Shaping a nanobody against an RNase H type-1 domain-containing protein

The nanobody covers a patch of this RNase H type-1 domain-containing protein where two helices lie beside a loop rich in charged residues. All structures and binding effects described here are computed, not measured in a laboratory.

Target sequence: MKRIDIYIYTACHARKTGPAVYRAILEYVTVKTNLLIDEGKIEDTTKNRAVVEAALRALHRIKKGERMEITIHTESEYFIRILKDLNRYAGADWQKANKQNIKNADLWKQIYVFATLHKLRADLNLDKYNCKTILEGRLTDD

Starting nanobody: QVQLVETGGGLVQPGGSLRLSCTASGFTFSDYIMTWYRQAPGKQRELVAVISTDNGMTNYTDSVRGRFTISRDNTKNMVYLQMNSLKPEDTAVYYCNVVEYSSWGQGTQVTVSS

Computed backbone of the complex, before any changes:
Amino acid sequence: MKRIDIYIYTACHARKTGPAVYRAILEYVTVKTNLLIDEGKIEDTTKNRAVVEAALRALHRIKKGERMEITIHTESEYFIRILKDLNRYAGADWQKANKQNIKNADLWKQIYVFATLHKLRADLNLDKYNCKTILEGRLTDD
Amino acid sequence: QVQLVETGGGLVQPGGSLRLSCTASGFTFSDYIMTWYRQAPGKQRELVAVISTDNGMTNYTDSVRGRFTISRDNTKNMVYLQMNSLKPEDTAVYYCNVVEYSSWGQGTQVTVSS
Repeated sequence: MKRIDIYIYTACHARKTGPAVYRAILEYVTVKTNLLIDEGKIEDTTKNRAVVEAALRALHRIKKGERMEITIHTESEYFIRILKDLNRYAGADWQKANKQNIKNADLWKQIYVFATLHKLRADLNLDKYNCKTILEGRLTDD
Repeated sequence: QVQLVETGGGLVQPGGSLRLSCTASGFTFSDYIMTWYRQAPGKQRELVAVISTDNGMTNYTDSVRGRFTISRDNTKNMVYLQMNSLKPEDTAVYYCNVVEYSSWGQGTQVTVSS
């Protein structure tokens, strides 16, 4: 099974909601390492939501019609926790025990569609591409 | 502007067949995963079928696996749902969708009844 590694970087300092910037590096190794960079700005978001949105935008860049093993690397423990339990949330109609929807259910439903076609995993991003400081600077460069 | 138009629904007896069609416009259709959802009265929409950007990969909810087939024609910007061996519990409004969009079309009603 062919492998894609997606390294997610986000910067968002909102206490409630505010702007965020992201960079996703899609790594696909054949005879050489191929990189695709997807980056942009997300308006009116939270720290947690920005990570989910960045991951979803990166997933849309994958145009392969074959099953892939996709590892999403992030600093977000929130993202890793929800992705690990994604099938359970889908089976529970995206609801918590109290029948309220999980946070960001609208985005997690979309990630789940990719998980029905591909093998999705999440892991830590230890700043492999050294983008953390640069991205924090972009958030303040208005 | 993204538009999704579902057609092909109707009234059919149990055990019958229908083929749903969805015409898509306003985006580069071949770049996106397409889905079918359904919503029965009093229930939330549920994912029924998904297809990759070509006809290479599909998946289905367990209740329709082996009876329904999703397909697409990227030259016509169309996605289809062939529904065989229909059961009364398949009665719902059926919607196609693009993974990124939260907008829904009118859908097409499928009613399976004696």

Numbering runs sequentially along each chain and follows no antibody scheme. Swaps are always in the nanobody, and the residues they touch are the target's. Each variant is built on and compared with the current lead, initially the starting design.

What comes of I to F at position 33, N to Y at position 59 and V to Q at position 99? The isoleucine rests on target F114 and L117, the asparagine hydrogen-bonds to the T116 backbone, and the valine touches H60, Q110, V113 and F114. The trio is predicted to weaken binding greatly. No reliable pose emerges, and no single swap can be blamed.

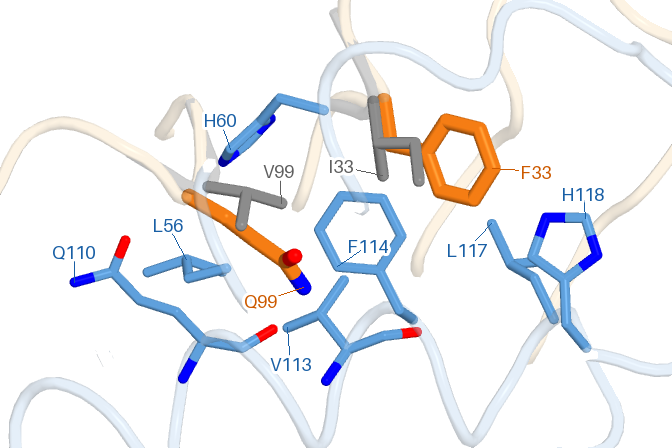
V to Q at position 99 and I to F at position 33, overlaid on the earlier pose, with old side chains gray, new ones orange and target residues, including V113, F114 and L117, blue. Dashes in these pictures mark polar contacts in a single prediction; only those that persist from model to model count as bonds in the text.

How does D to Y at position 31 fare? This CDR1 aspartate lies against target K63 and forms a backbone hydrogen bond with it. The calculation strongly disfavors the swap and cannot place the nanobody confidently. A small acid may suit the lysine better than a bulky ring.

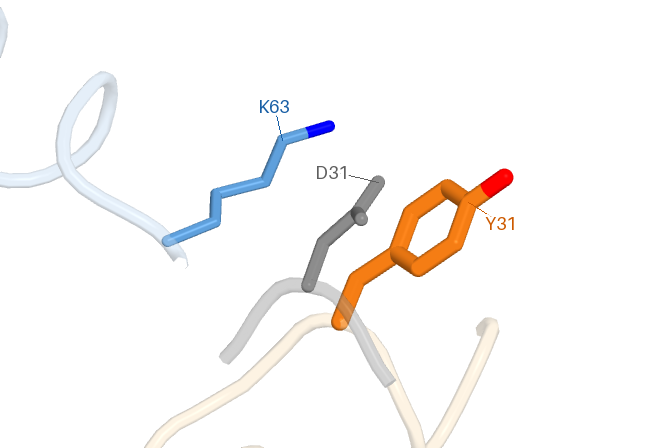
D to Y at position 31, with target K63.

What about V to M at position 50, where CDR2 meets target V113 and L117? Predicted binding weakens sharply, and the pose becomes uncertain. Methionine is also hydrophobic, but perhaps too long here.

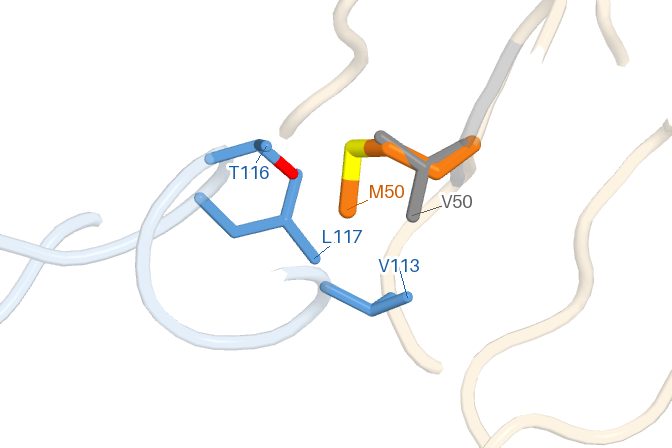
V to M at position 50, overlaid on the earlier pose, with target V113, T116 and L117.

What does M to F at position 57 do? The methionine lies across target G65, E66, R67 and L117. This variant is heavily disfavored by the calculation, with no dependable pose. A rigid ring may fit poorly against the loop.

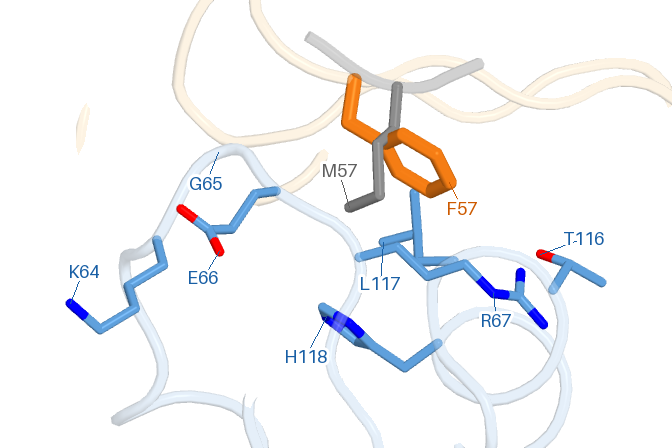
M to F at position 57, with target G65, E66, R67 and L117.

How do I to L at position 33 and E to Y at position 100 work together? The isoleucine touches target F114 and L117, while the CDR3 glutamate hydrogen-bonds to H60. The pair is predicted to strengthen binding and becomes the current lead. Leucine keeps the same partners. Tyrosine lies against target L56, R57 and H60, hydrogen-bonds to E53 and R57, and makes a backbone hydrogen bond with Q110. That wider reach probably explains the gain, though neither swap is tested alone.

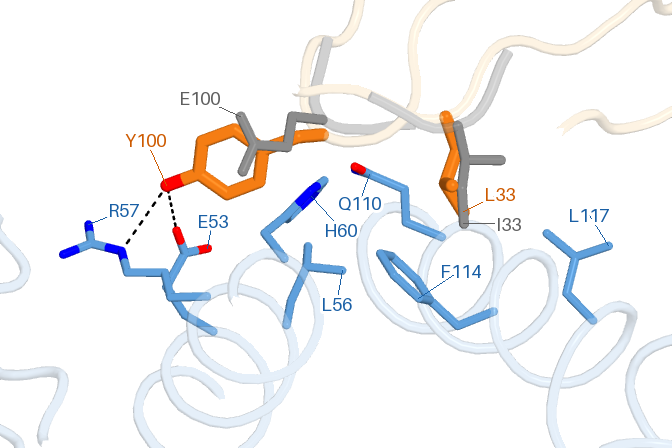
E to Y at position 100 and I to L at position 33, with target E53, R57, H60 and F114.

What happens with D to L at position 31, whose aspartate now only grazes target H60? The calculation disfavors it. Leucine makes a backbone hydrogen bond with K63 but, like tyrosine, lacks a negative charge, which may matter beside that lysine.

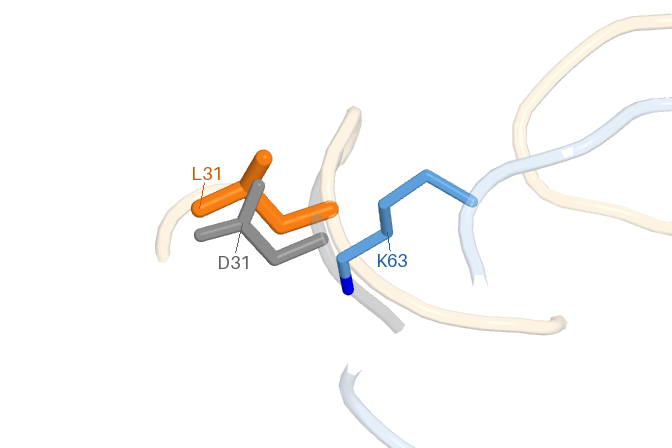
D to L at position 31, with target K63.

What follows from L to F at position 33 and Y to M at position 100? The leucine touches target F114 and L117, and the tyrosine spans E53, L56, R57, H60 and Q110. Binding is predicted to weaken. Phenylalanine keeps leucine's partners, and methionine retains the packing and backbone bond but loses the hydrogen bonds to E53 and R57. That loss is a plausible cause, although the new ring may contribute.

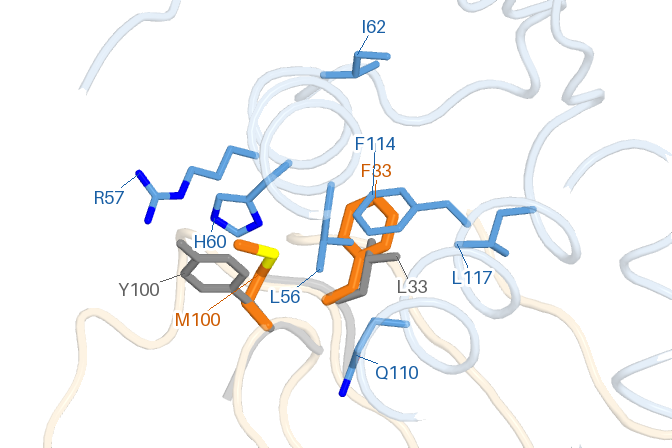
Y to M at position 100 and L to F at position 33, with target R57, H60 and F114.

How does S to N at position 102, which brushes target Q110, compare? Predicted binding is essentially unchanged, so the current lead stays. Asparagine finds no lasting partner, suggesting this position contributes little.

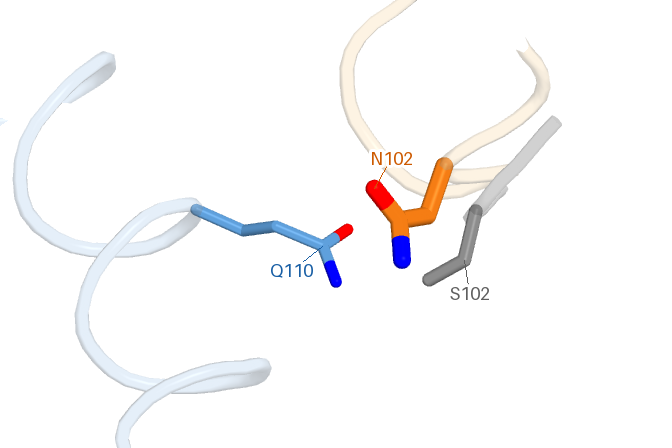
S to N at position 102, with target Q110.

What of V to I at position 50 with S to Y at position 52? The valine sits on target V113 and L117, and the serine skims G65 and L117. The calculation strongly disfavors the pair and yields no trustworthy pose. Both swaps add bulk near L117, so crowding is possible.

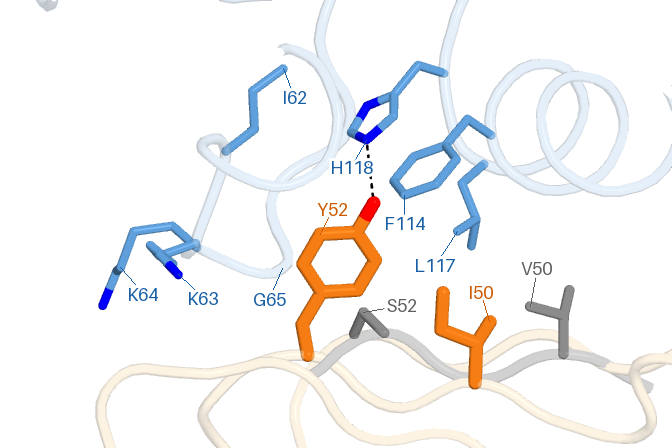
S to Y at position 52 and V to I at position 50, with target G65 and L117.

Where do N to Q at position 59 and V to L at position 99 lead? The asparagine hydrogen-bonds to the backbone of target T116, and the valine touches H60, V113 and F114. Together they are predicted to weaken binding. The longer side chains keep those contacts, with glutamine adding L117 and leucine Q110, so the contacts do not explain the decline.

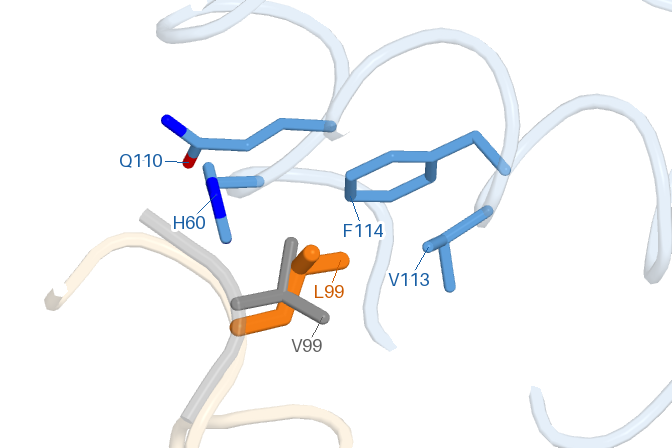
V to L at position 99, with target H60, Q110, V113 and F114.

What is the effect of T to S at position 53, G to S at position 56 and Y to L at position 101? The old residues lightly touch target K64, G65 and Q110, respectively. Predicted binding falls steeply, leaving no convincing pose. Such faint contacts explain little, but losing glycine might strain the CDR2 turn.

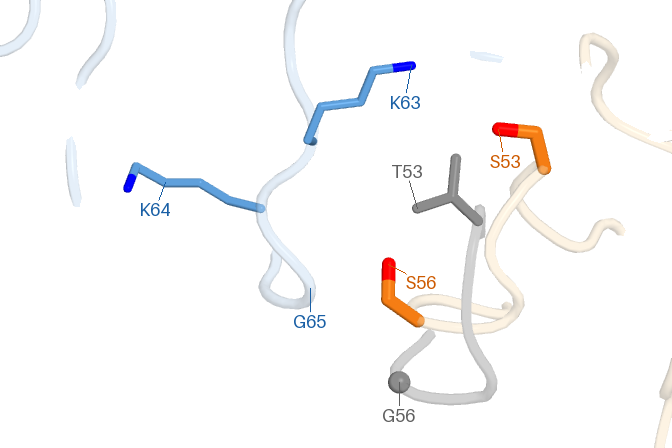
G to S at position 56 and T to S at position 53, with target K63, K64 and G65.

How does M to L at position 57, against target G65, E66, R67 and L117, turn out? It is favored by the calculation and joins the current lead. The partners are unchanged, so the inference is one of fit: compact leucine may settle better than floppy methionine or broad phenylalanine.

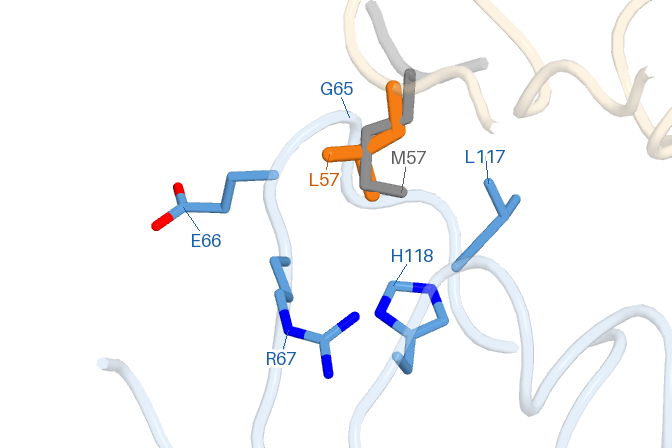
M to L at position 57, with target G65, E66, R67 and L117.

What do T to I at position 58 and S to N at position 102 bring? The threonine grazes target L117, and the serine has no steady partner. The variant is predicted to weaken binding. Neither new residue adds contacts. Elsewhere, nanobody T53 gains a hydrogen bond to the target K63 backbone, while nanobody D31 loses a salt bridge to that lysine. Since the swap at 102 was neutral earlier, isoleucine is the likelier cause.

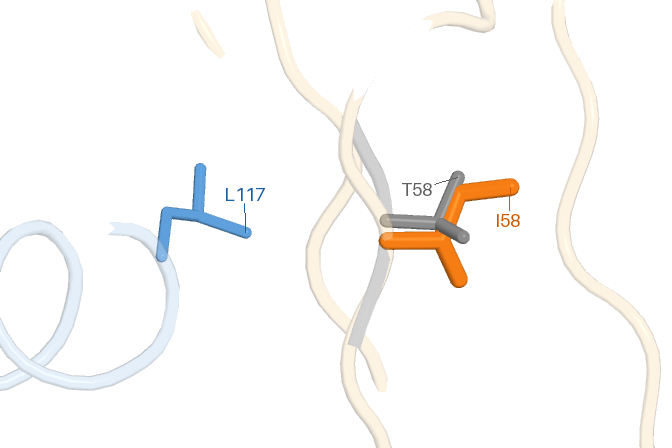
T to I at position 58, with target L117.

What about T to S at position 35, which rests on target V113? The calculation disfavors this swap. Serine makes no steady contact, suggesting that threonine's methyl group supplies useful packing.

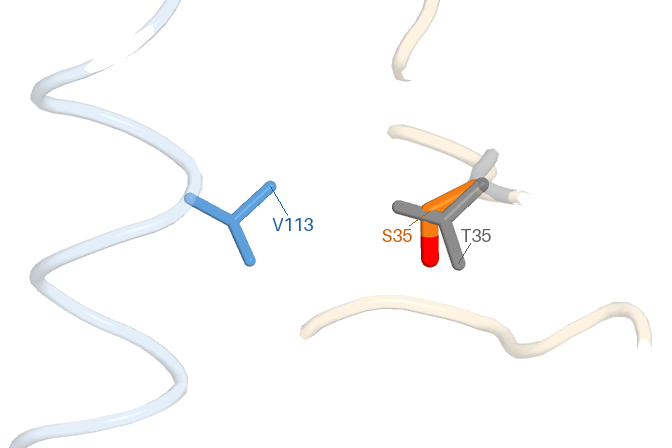
T to S at position 35, with target V113.

How do T to L at position 53, D to S at position 54 and T to I at position 58 combine? The originals only brush target K63, G65 and L117, respectively. Weaker binding is predicted. Leucine packs against K63, serine has no steady contact, and isoleucine still just grazes L117. The salt bridge from nanobody D31 disappears again, and position 58 remains a suspect.

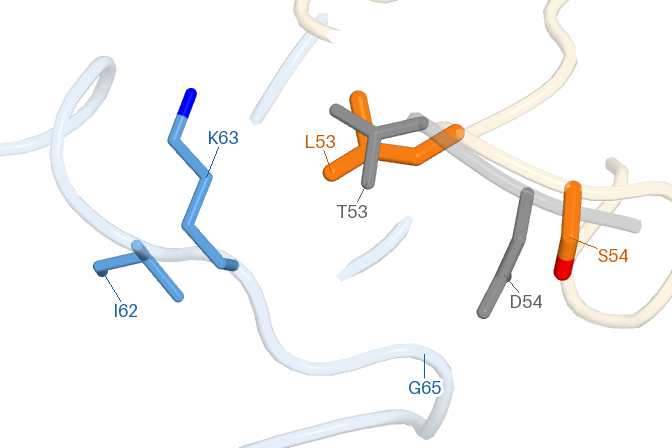
T to L at position 53 and D to S at position 54, with target K63 and G65.

And T to L at position 53 and D to S at position 54, with Y to L at position 101? The originals skim target K63, G65 and Q110, respectively. This set is predicted to strengthen binding and becomes the current lead. Nanobody L53 packs on K63, probably along the lysine's hydrocarbon stem, while S54 grazes G65 and L101 has no steady partner. Nanobody L47 and N59 gain packing on target Y112 and T116. The D31 salt bridge is lost here too, so it seems dispensable. The contrast with the previous variant could reflect keeping threonine at 58, gaining leucine at 101, or both.

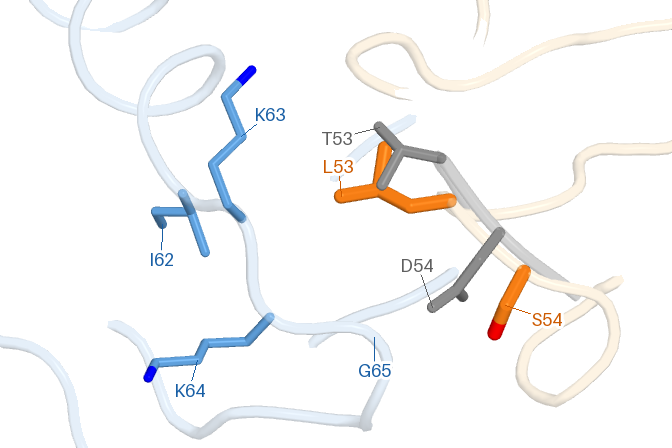
T to L at position 53 and D to S at position 54, with target K63, K64 and G65.

What results from S to R at position 52 and L to K at position 53? The serine brushes target K64, G65 and L117, and the leucine leans on K63. The calculation strongly disfavors the pair, finding no credible pose. Two long, positive side chains may be repelled by this lysine-bearing loop.

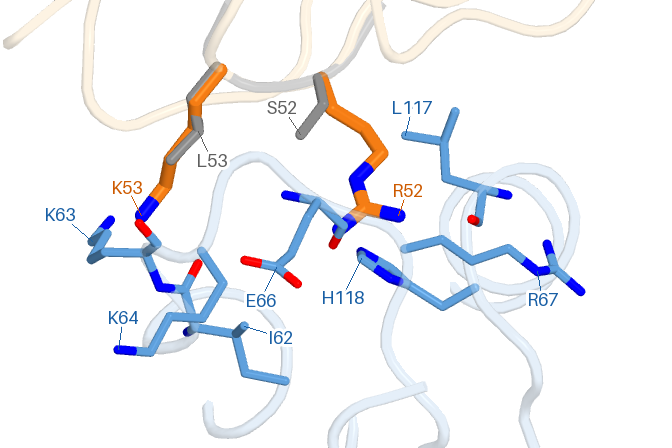
S to R at position 52 and L to K at position 53, overlaid on the earlier pose, with target K63, K64 and R67.

How about S to T at position 52 with N to Y at position 59? The serine skims target K64, G65 and L117, while the asparagine touches T116 and hydrogen-bonds to its backbone. Binding is predicted to weaken greatly, and the pose is unresolved. Either swap could crowd the interface, and tyrosine may forfeit the hydrogen bond.

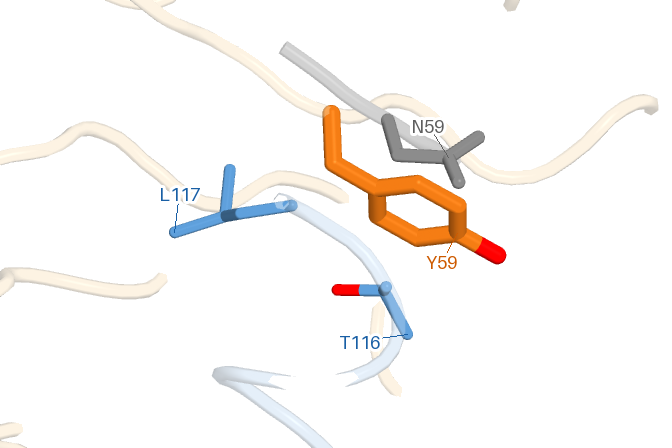
N to Y at position 59, with target T116 and L117.

The best design overall carries L33, L53, S54, L57, Y100 and L101. It has a confidently modelled interface and is predicted to bind far better than the start.

Final nanobody: QVQLVETGGGLVQPGGSLRLSCTASGFTFSDYLMTWYRQAPGKQRELVAVISLSNGLTNYTDSVRGRFTISRDNTKNMVYLQMNSLKPEDTAVYYCNVVYLSSWGQGTQVTVSS

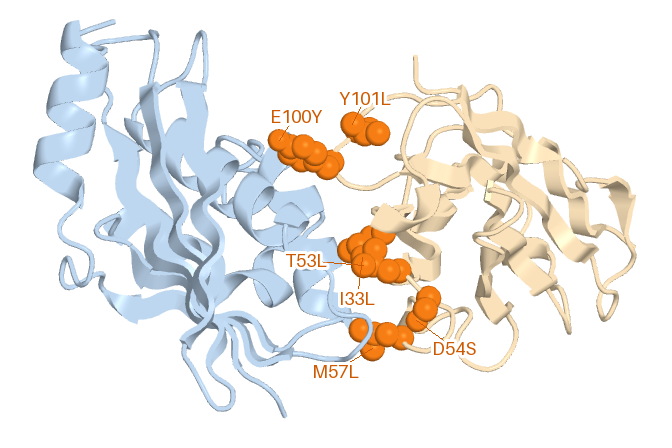
The final complex, with the target pale blue, the nanobody pale orange and side chains that differ from the start as orange spheres.

Against target V113, F114 and L117, the predictions favor modest hydrophobic side chains: nanobody L33, V50 and V99, plus the methyl of T35. Along the target loop they favor leucines at positions 53 and 57, with aspartate at 31 near K63. Nanobody N59 supplies a hydrogen bond to the T116 backbone, and framework Q44 and L47 touch target D93 and Y112. Tyrosine is preferred at position 100, covering target L56, R57 and H60, although its hydrogen bonds to E53 and R57 do not persist in the final model.

The predictions argue against aromatic rings at positions 31 and 57, extra length at 50, serine at 35 and positive charges at 52 and 53 together. Larger residues at 33, 52, 59 and 99, and isoleucine at 58, also look best avoided, though that evidence comes only from combined swaps.